A proline set in a helix presents a small, rigid, nonpolar ring that a binder can surround. One lay at the centre of the modelled site on this target, an AAA family ATPase from Mailhella massiliensis (the sequence may represent a single domain). The binder was a 119-residue nanobody.

Target sequence: MKNLIFINGPMGVGKTSVCTELLPLISPAAFLDGDWCWTMSPFVVNAETRAMVLDNIAHVLNGFLRCSAYRSVLFCWVMQYRSIVDDVLARLAMDGVNFTLITLTASPEVLETRIMADVARRVRSPGVLTRSLERLPLYAGMESVKIDTGALTAGEVARSIAAMIKK

Starting nanobody: EVQLVESGGGVVQPGGSLRLSCAASGSLSIVYVMAWYRQAPGKQRELVALITRSGTIESADSVKGRFTISRVNAKDTVYLQMNSLRPEDTALYYCYMVARYRGKPLEYWGQGTLVTVSS

Predicted starting complex, target first:
């Protein structure tokens, strides 16, 4: 039985940091950040590129799921709609796979602090804050395991997730 | 402190209509998004509809064509027009906003207004 764990949440909530801390705790495991599949210049979003990226994500995740070296497969992406989660899952070889969707949450004030720190370090554009705050209702209404990250380090969040997965 | 005040819930027969309203009790400076959620007994809370500051509207598939979210210009008020109501629309309906108050972005939840659709 393999574990497939999706980590979603608003931009700036710390998905990649949490997944980086989580990966060694659930060893042997493999990790894909969906944003790595959007590394292009210029950045072009249309029906063709969305389909290509979804196919590439599914190809990588299926490689991890089929490989006997890994018991756990970890994937993080914004996934603000359940339909995005379902579209990815529909392309995966799910026989013998235990799936969990975990939504990382944070208050708007915490998100502002984190995003503006990233803007100051020039790793995010200033427009991300407005987009992140506008999308918060999408996550609050989603059927998923919720983890509030506001008072926790990435390591503490990762340990909580690892404990949950062992059950 | 700012509170969200909902009104307009009640009992209605299948096929009927209700209009929910929600207003903030204090001054908000920027309202990024307003939304309605619902929670039926034994179910998780679900998003019904949202409207952003720019006017973008999103609704759950289960209510598209029947429910319309709107806001009043220059006011911190959101409405949900519910038409062609069905028994499965029975739930506690919550107002939600993300807005700035005294320079900080905060979340606000209403206490909920009950909608019952029964014959």

Residues are numbered sequentially along each chain, without an antibody numbering scheme. The proline, target P137, initially touched nanobody V33, A35, Y37, L47, L50 and Y96, while CDR3 reached toward target P108, E109 and E112. All structures and effects on binding were computed, and none was measured. Each design was made from the baseline, the best design up to that point, and compared with it.

## Design 1: position 98

The V98->I variant was predicted to bind the target far more weakly than the baseline. In CDR3, V98 had rested against target P108, L133 and L136. Isoleucine added just one carbon, yet the complex could no longer be modelled with confidence, suggesting little spare room in this nonpolar patch.

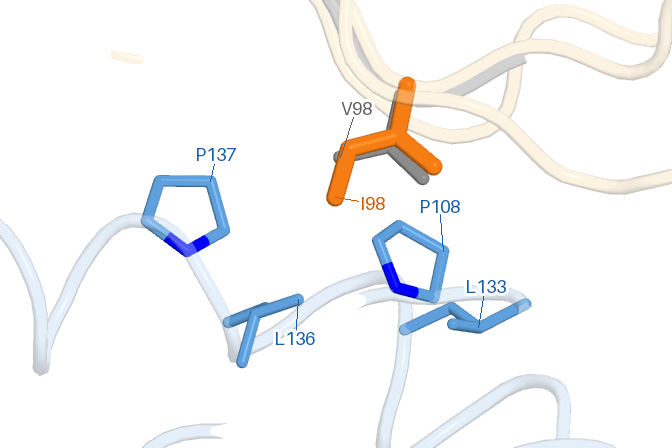
V98->I near target P108, L133, L136 and P137, with the old side chain gray, the new one orange and target residues blue. The close-ups each come from a single predicted structure, whose polar contacts are dashed; the text counts only contacts that most of the models share.

## Design 2: positions 32 and 98

Under Y32->K/V98->A, predicted affinity fell steeply. Y32 in CDR1 had shared target L133 with V98, and the variant had no reliable binding arrangement. Replacing a ring with a charged chain and shortening the valine could each have stripped nonpolar contact.

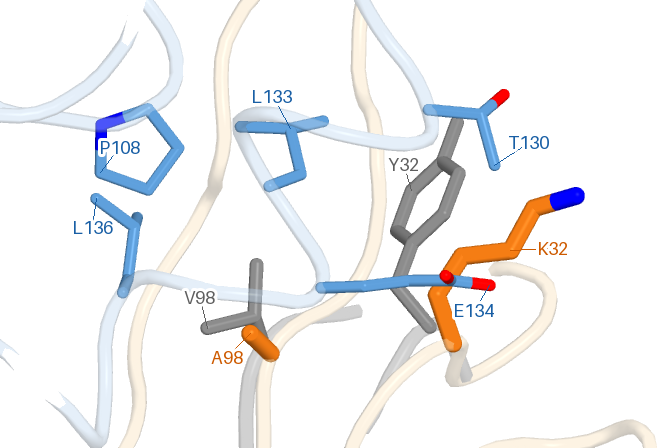
Y32->K/V98->A laid onto the earlier pose, near target P108, T130, L133, E134 and L136.

## Design 3: position 58

In the E58->R variant, computed recognition was much poorer. The CDR2 glutamate had lain against target Y81 and hydrogen-bonded to it. Arginine, longer and oppositely charged, cannot accept a hydrogen bond through its side chain, which may explain why no dependable placement emerged.

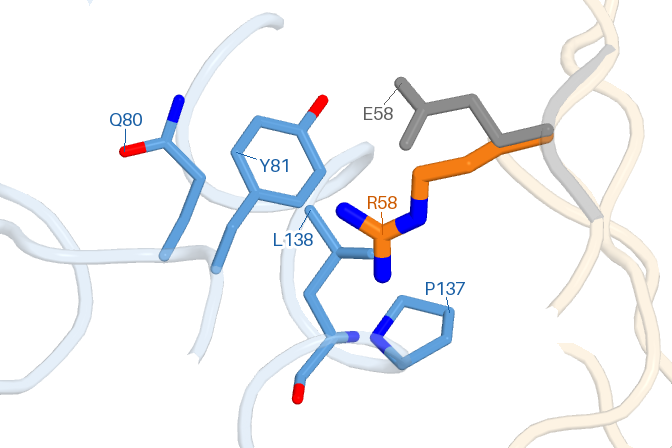
E58->R laid onto the earlier pose, near target Q80, Y81, P137 and L138.

## Design 4: positions 56 and 100

The T56->E/R100->K variant was a stronger predicted binder and became the baseline. In CDR3, lysine kept arginine's salt bridge to target E112. In CDR2, T56 had made no steady contact, and its replacement sat near the like charge of target E134. Nanobody P105 also stopped packing against target E109. These contacts did not explain the gain, and neither change could be credited alone.

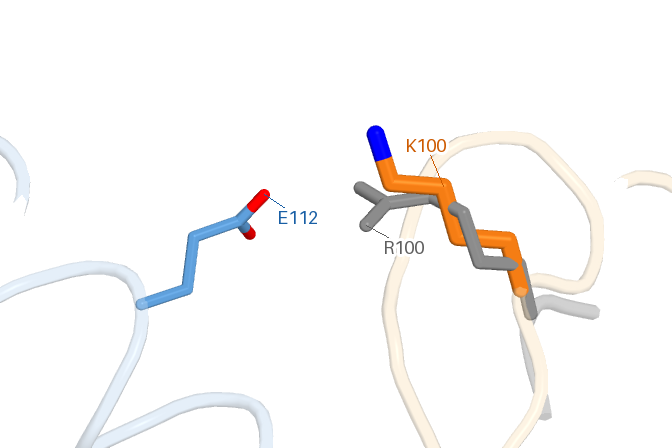
R100->K beside target E112.

## Design 5: positions 32 and 35

Under Y32->F/A35->I, modelled affinity dropped sharply. F32 kept the tyrosine's contacts with target T130 and L133 and added E134, while I35, like alanine, touched target P137. Despite gains elsewhere, nanobody Y37 lost its hydrogen bond to the P137 backbone and its packing against target P137 and A140. The bulkier isoleucine may have wedged the surfaces apart, though it was not tested alone.

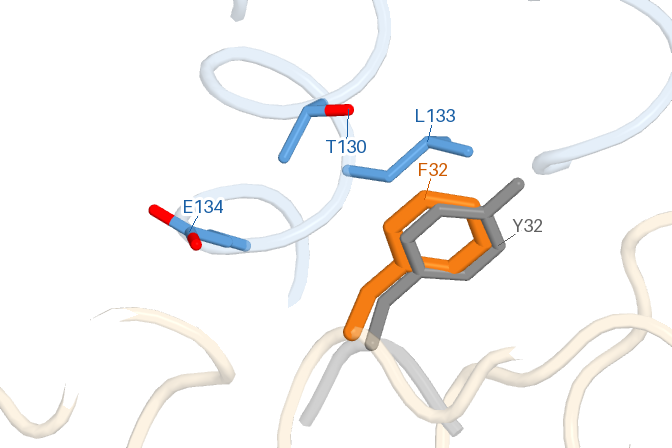
Y32->F near target T130, L133 and E134.

## Design 6: position 50

In the L50->F variant, predicted recognition improved, and the change was carried forward. Both side chains at this CDR2 position touched target P137 and L138. Aromatic faces pair well with proline rings, so phenylalanine plausibly covered the same surface more effectively.

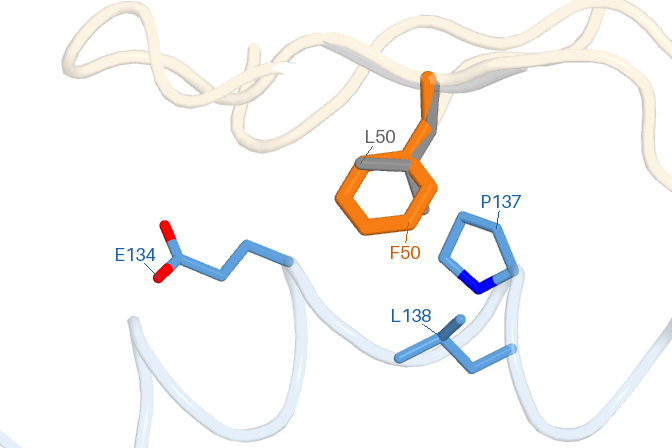
L50->F near target E134, P137 and L138.

## Design 7: position 98

The V98->F variant was expected to be a far weaker binder. Valine had fitted against target P108 and L136 in the baseline, whereas phenylalanine left the nanobody's placement uncertain. Together with the isoleucine result, this pointed to a limit on size.

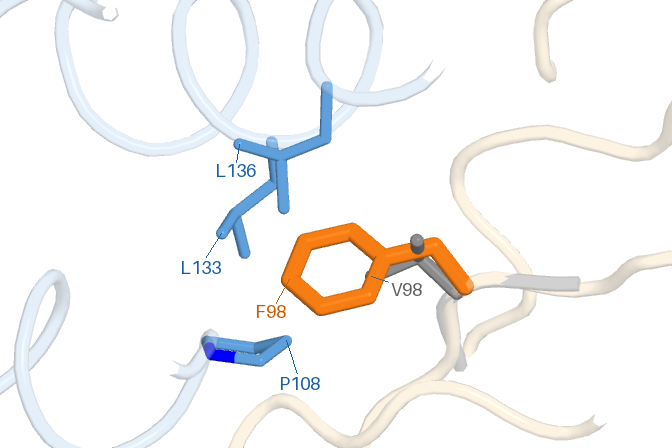
V98->F laid onto the earlier pose, near target P108, L133 and L136.

## Design 8: position 96

Under Y96->V, computed affinity went down by a wide margin. The CDR3 tyrosine had touched target P137, and no credible complex was obtained without it. A short, branched valine probably could not reach the proline.

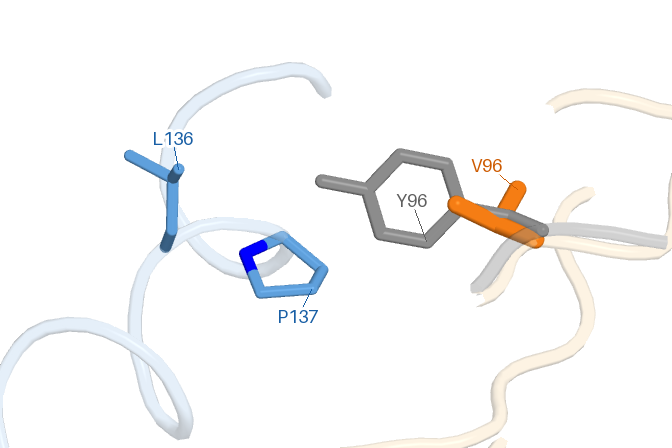
Y96->V near target L136 and P137.

## Design 9: position 100

In the K100->Y variant, modelled recognition was poorer. The salt bridge to target E112 became a hydrogen bond, and the nanobody shifted on the target. A neutral, rigid ring apparently suited this acidic partner less than a flexible cation did.

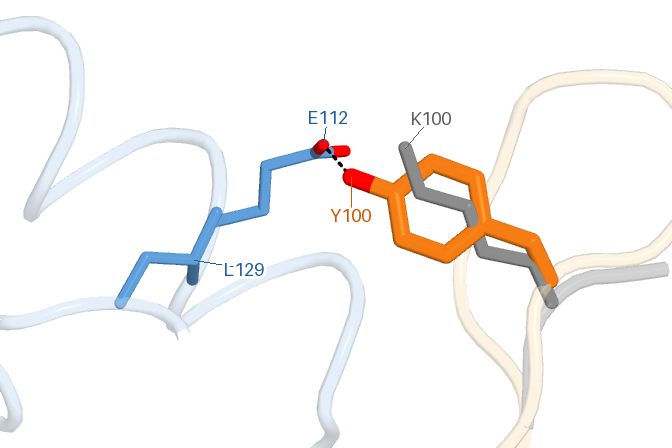
K100->Y near target E112 and L129.

## Design 10: positions 50 and 58

The F50->L/E58->D variant was a much weaker predicted binder. Leucine still touched target P137 and L138, and aspartate preserved the packing and hydrogen bond with target Y81. Nanobody V98 picked up target L133, but K100 lost its salt bridge to target E112. Undoing the phenylalanine probably contributed, and the shorter acid may have pulled the nanobody out of register.

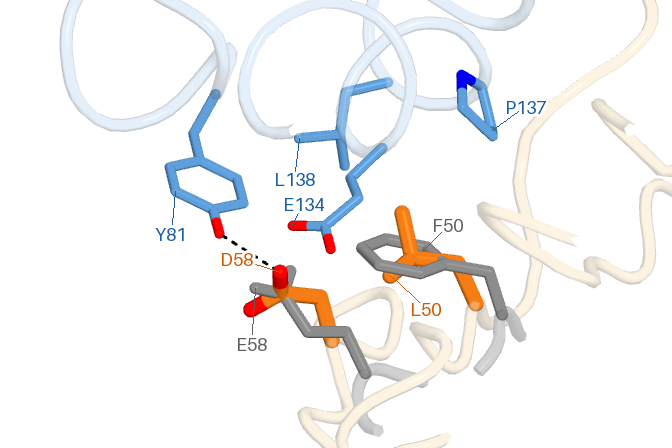
F50->L/E58->D near target Y81, E134, P137 and L138.

## Design 11: position 107

Under E107->M, predicted affinity went up, and this design became the baseline. Both CDR3 side chains touched target P108, but methionine offered an uncharged, flexible surface likely to suit the proline better. Nanobody V98 also regained contact with target L133.

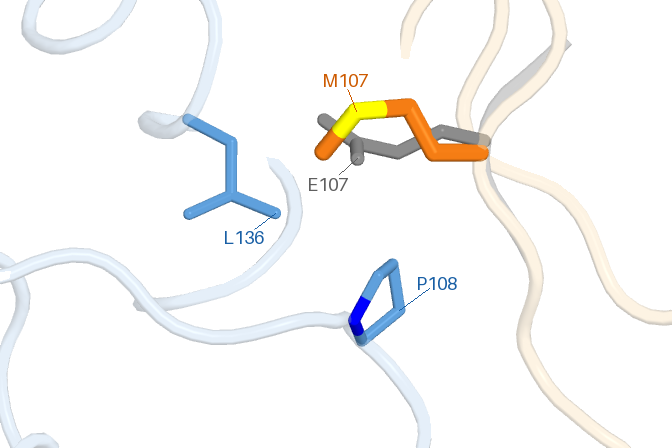
E107->M near target P108 and L136.

## Design 12: position 33

In the V33->Y variant, computed recognition was far poorer. The CDR1 valine had sat against target E134 and P137, at the heart of the site. With tyrosine, no trustworthy arrangement was found, probably because the ring was too large.

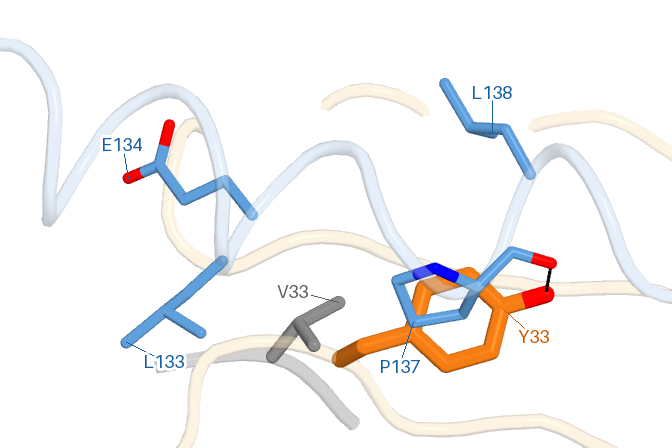
V33->Y near target L133, E134, P137 and L138.

## Design 13: positions 32 and 52

The Y32->N/T52->H variant was predicted to bind much more weakly. Y32 had covered target T130 and L133, and T52 in CDR2 had touched target E134. The new complex was too uncertain to interpret, so lost aromatic surface at one position could not be separated from added bulk at the other.

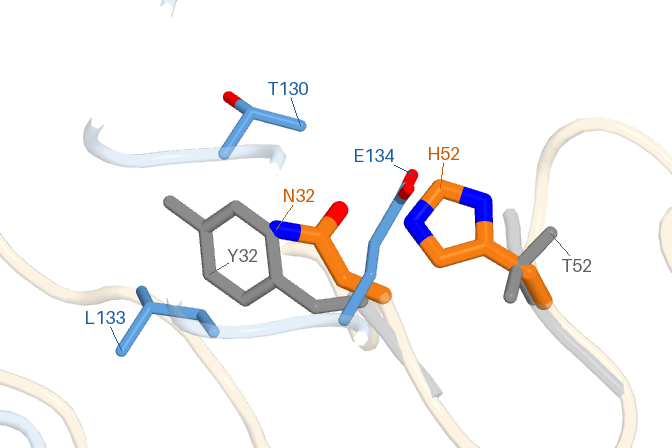
Y32->N/T52->H laid onto the earlier pose, near target T130, L133 and E134.

## Design 14: positions 96 and 100

Under Y96->I/K100->R, expected affinity fell heavily. Arginine formed a salt bridge with target E112, which the baseline lysine by then only grazed, but I96 made no steady contact. Nanobody F50 also lost target P137, and P105 lost its backbone hydrogen bond to target E109. The salt bridge and new contacts with target G141 and L136 apparently could not offset uncovering the central proline.

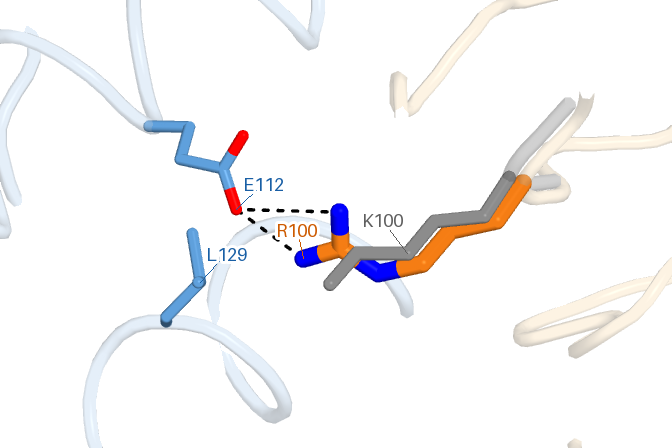
K100->R near target E112 and L129.

## Design 15: position 50

In the F50->W variant, predicted recognition was about equal to the baseline's, and phenylalanine stayed. Tryptophan kept target L138 but lost P137, and nanobody V98 lost target L133. New hydrogen bonds from nanobody S54 to target E134 may have compensated.

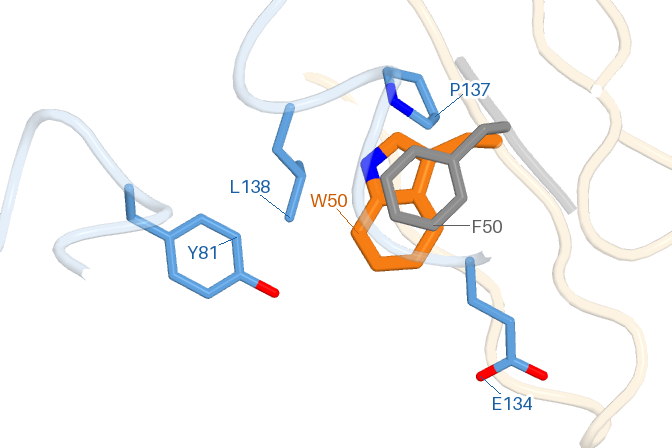
F50->W near target Y81, E134, P137 and L138.

## Design 16: position 96

The Y96->M variant was a roughly equivalent predicted binder and was not carried forward. Methionine maintained contact with target P137, while nanobody M107 gained target L136. Set beside valine and isoleucine, this suggested that reach mattered more here than aromaticity.

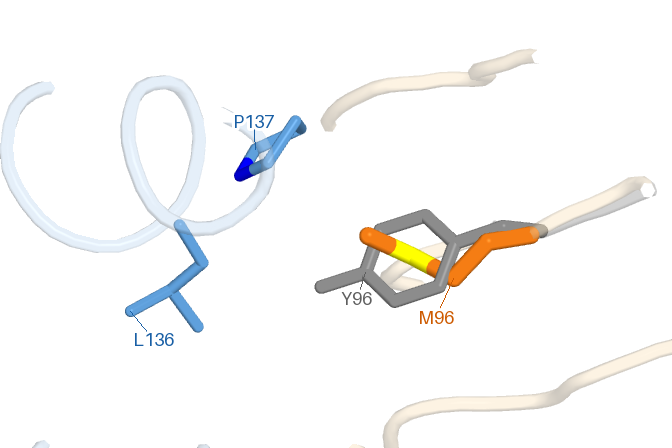
Y96->M near target L136 and P137.

## Design 17: positions 32 and 35

Under Y32->H/A35->V, modelled affinity declined greatly. Histidine kept target L133 but lost T130. Valine touched target P137 as alanine had, yet nanobody F50 lost that contact. Crowding at position 35 was again plausible, but the accompanying change left the cause unresolved.

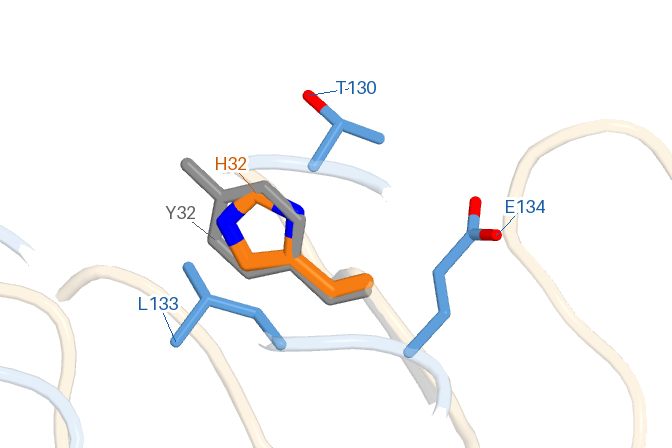
Y32->H near target T130, L133 and E134.

## Design 18: positions 105 and 106

In the P105->I/L106->P variant, computed recognition was poorer. P105 had packed against target P108, E109 and E112, with a backbone-to-backbone hydrogen bond to E109. Isoleucine still hydrogen-bonded to E109 but traded packing there for target L133, which nanobody V98 lost. Position 106 went from brushing target P108 to brushing E109. Moving the proline probably altered the shape of CDR3.

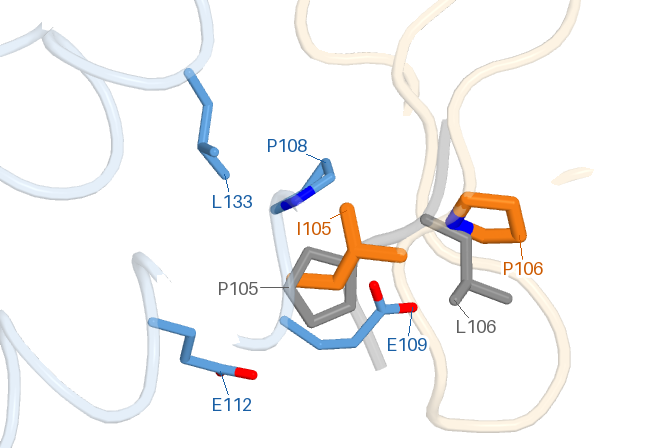
P105->I/L106->P near target P108, E109, E112 and L133.

## What the target asks of a binder

Design 11 was the best overall, carrying T56->E/L50->F/R100->K/E107->M. Its interface was confidently modelled, and it was predicted to bind far better than the starting nanobody.

Final nanobody: EVQLVESGGGVVQPGGSLRLSCAASGSLSIVYVMAWYRQAPGKQRELVAFITRSGEIESADSVKGRFTISRVNAKDTVYLQMNSLRPEDTALYYCYMVAKYRGKPLMYWGQGTLVTVSS

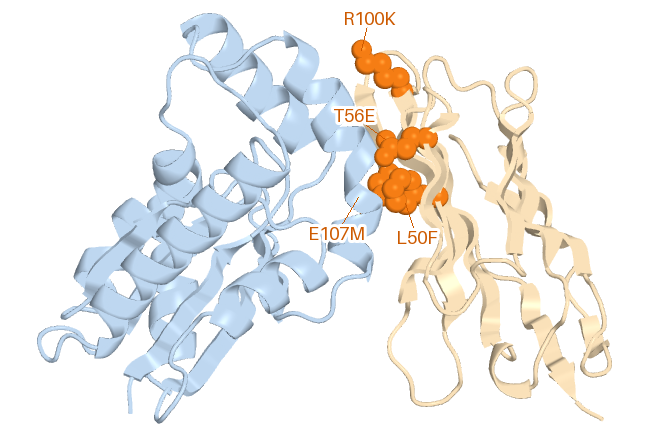
The final complex, with the target pale blue, the nanobody pale orange and side chains differing from the start as orange spheres.

The predictions favored a close, largely nonpolar enclosure of target P137 and L138. On the nanobody, that meant small V33 and A35, L47, an aromatic ring at 50, a long tyrosine or methionine at 96, and Y37 hydrogen-bonded to the proline's backbone. Around target P108, L133 and L136, they favored compact V98, nonpolar M107 and P105 left in place. At the edges, the best design held E58 against target Y81, cations at 100 and 104 toward target E112 and E109, and Y32 over target T130 and L133.

The predictions argued against extra bulk at 33 or 98, short branched residues at 96, charge reversal at 58 and tyrosine at 100. Replacing Y32 or enlarging A35 also warranted caution, although those changes were only ever tested in pairs.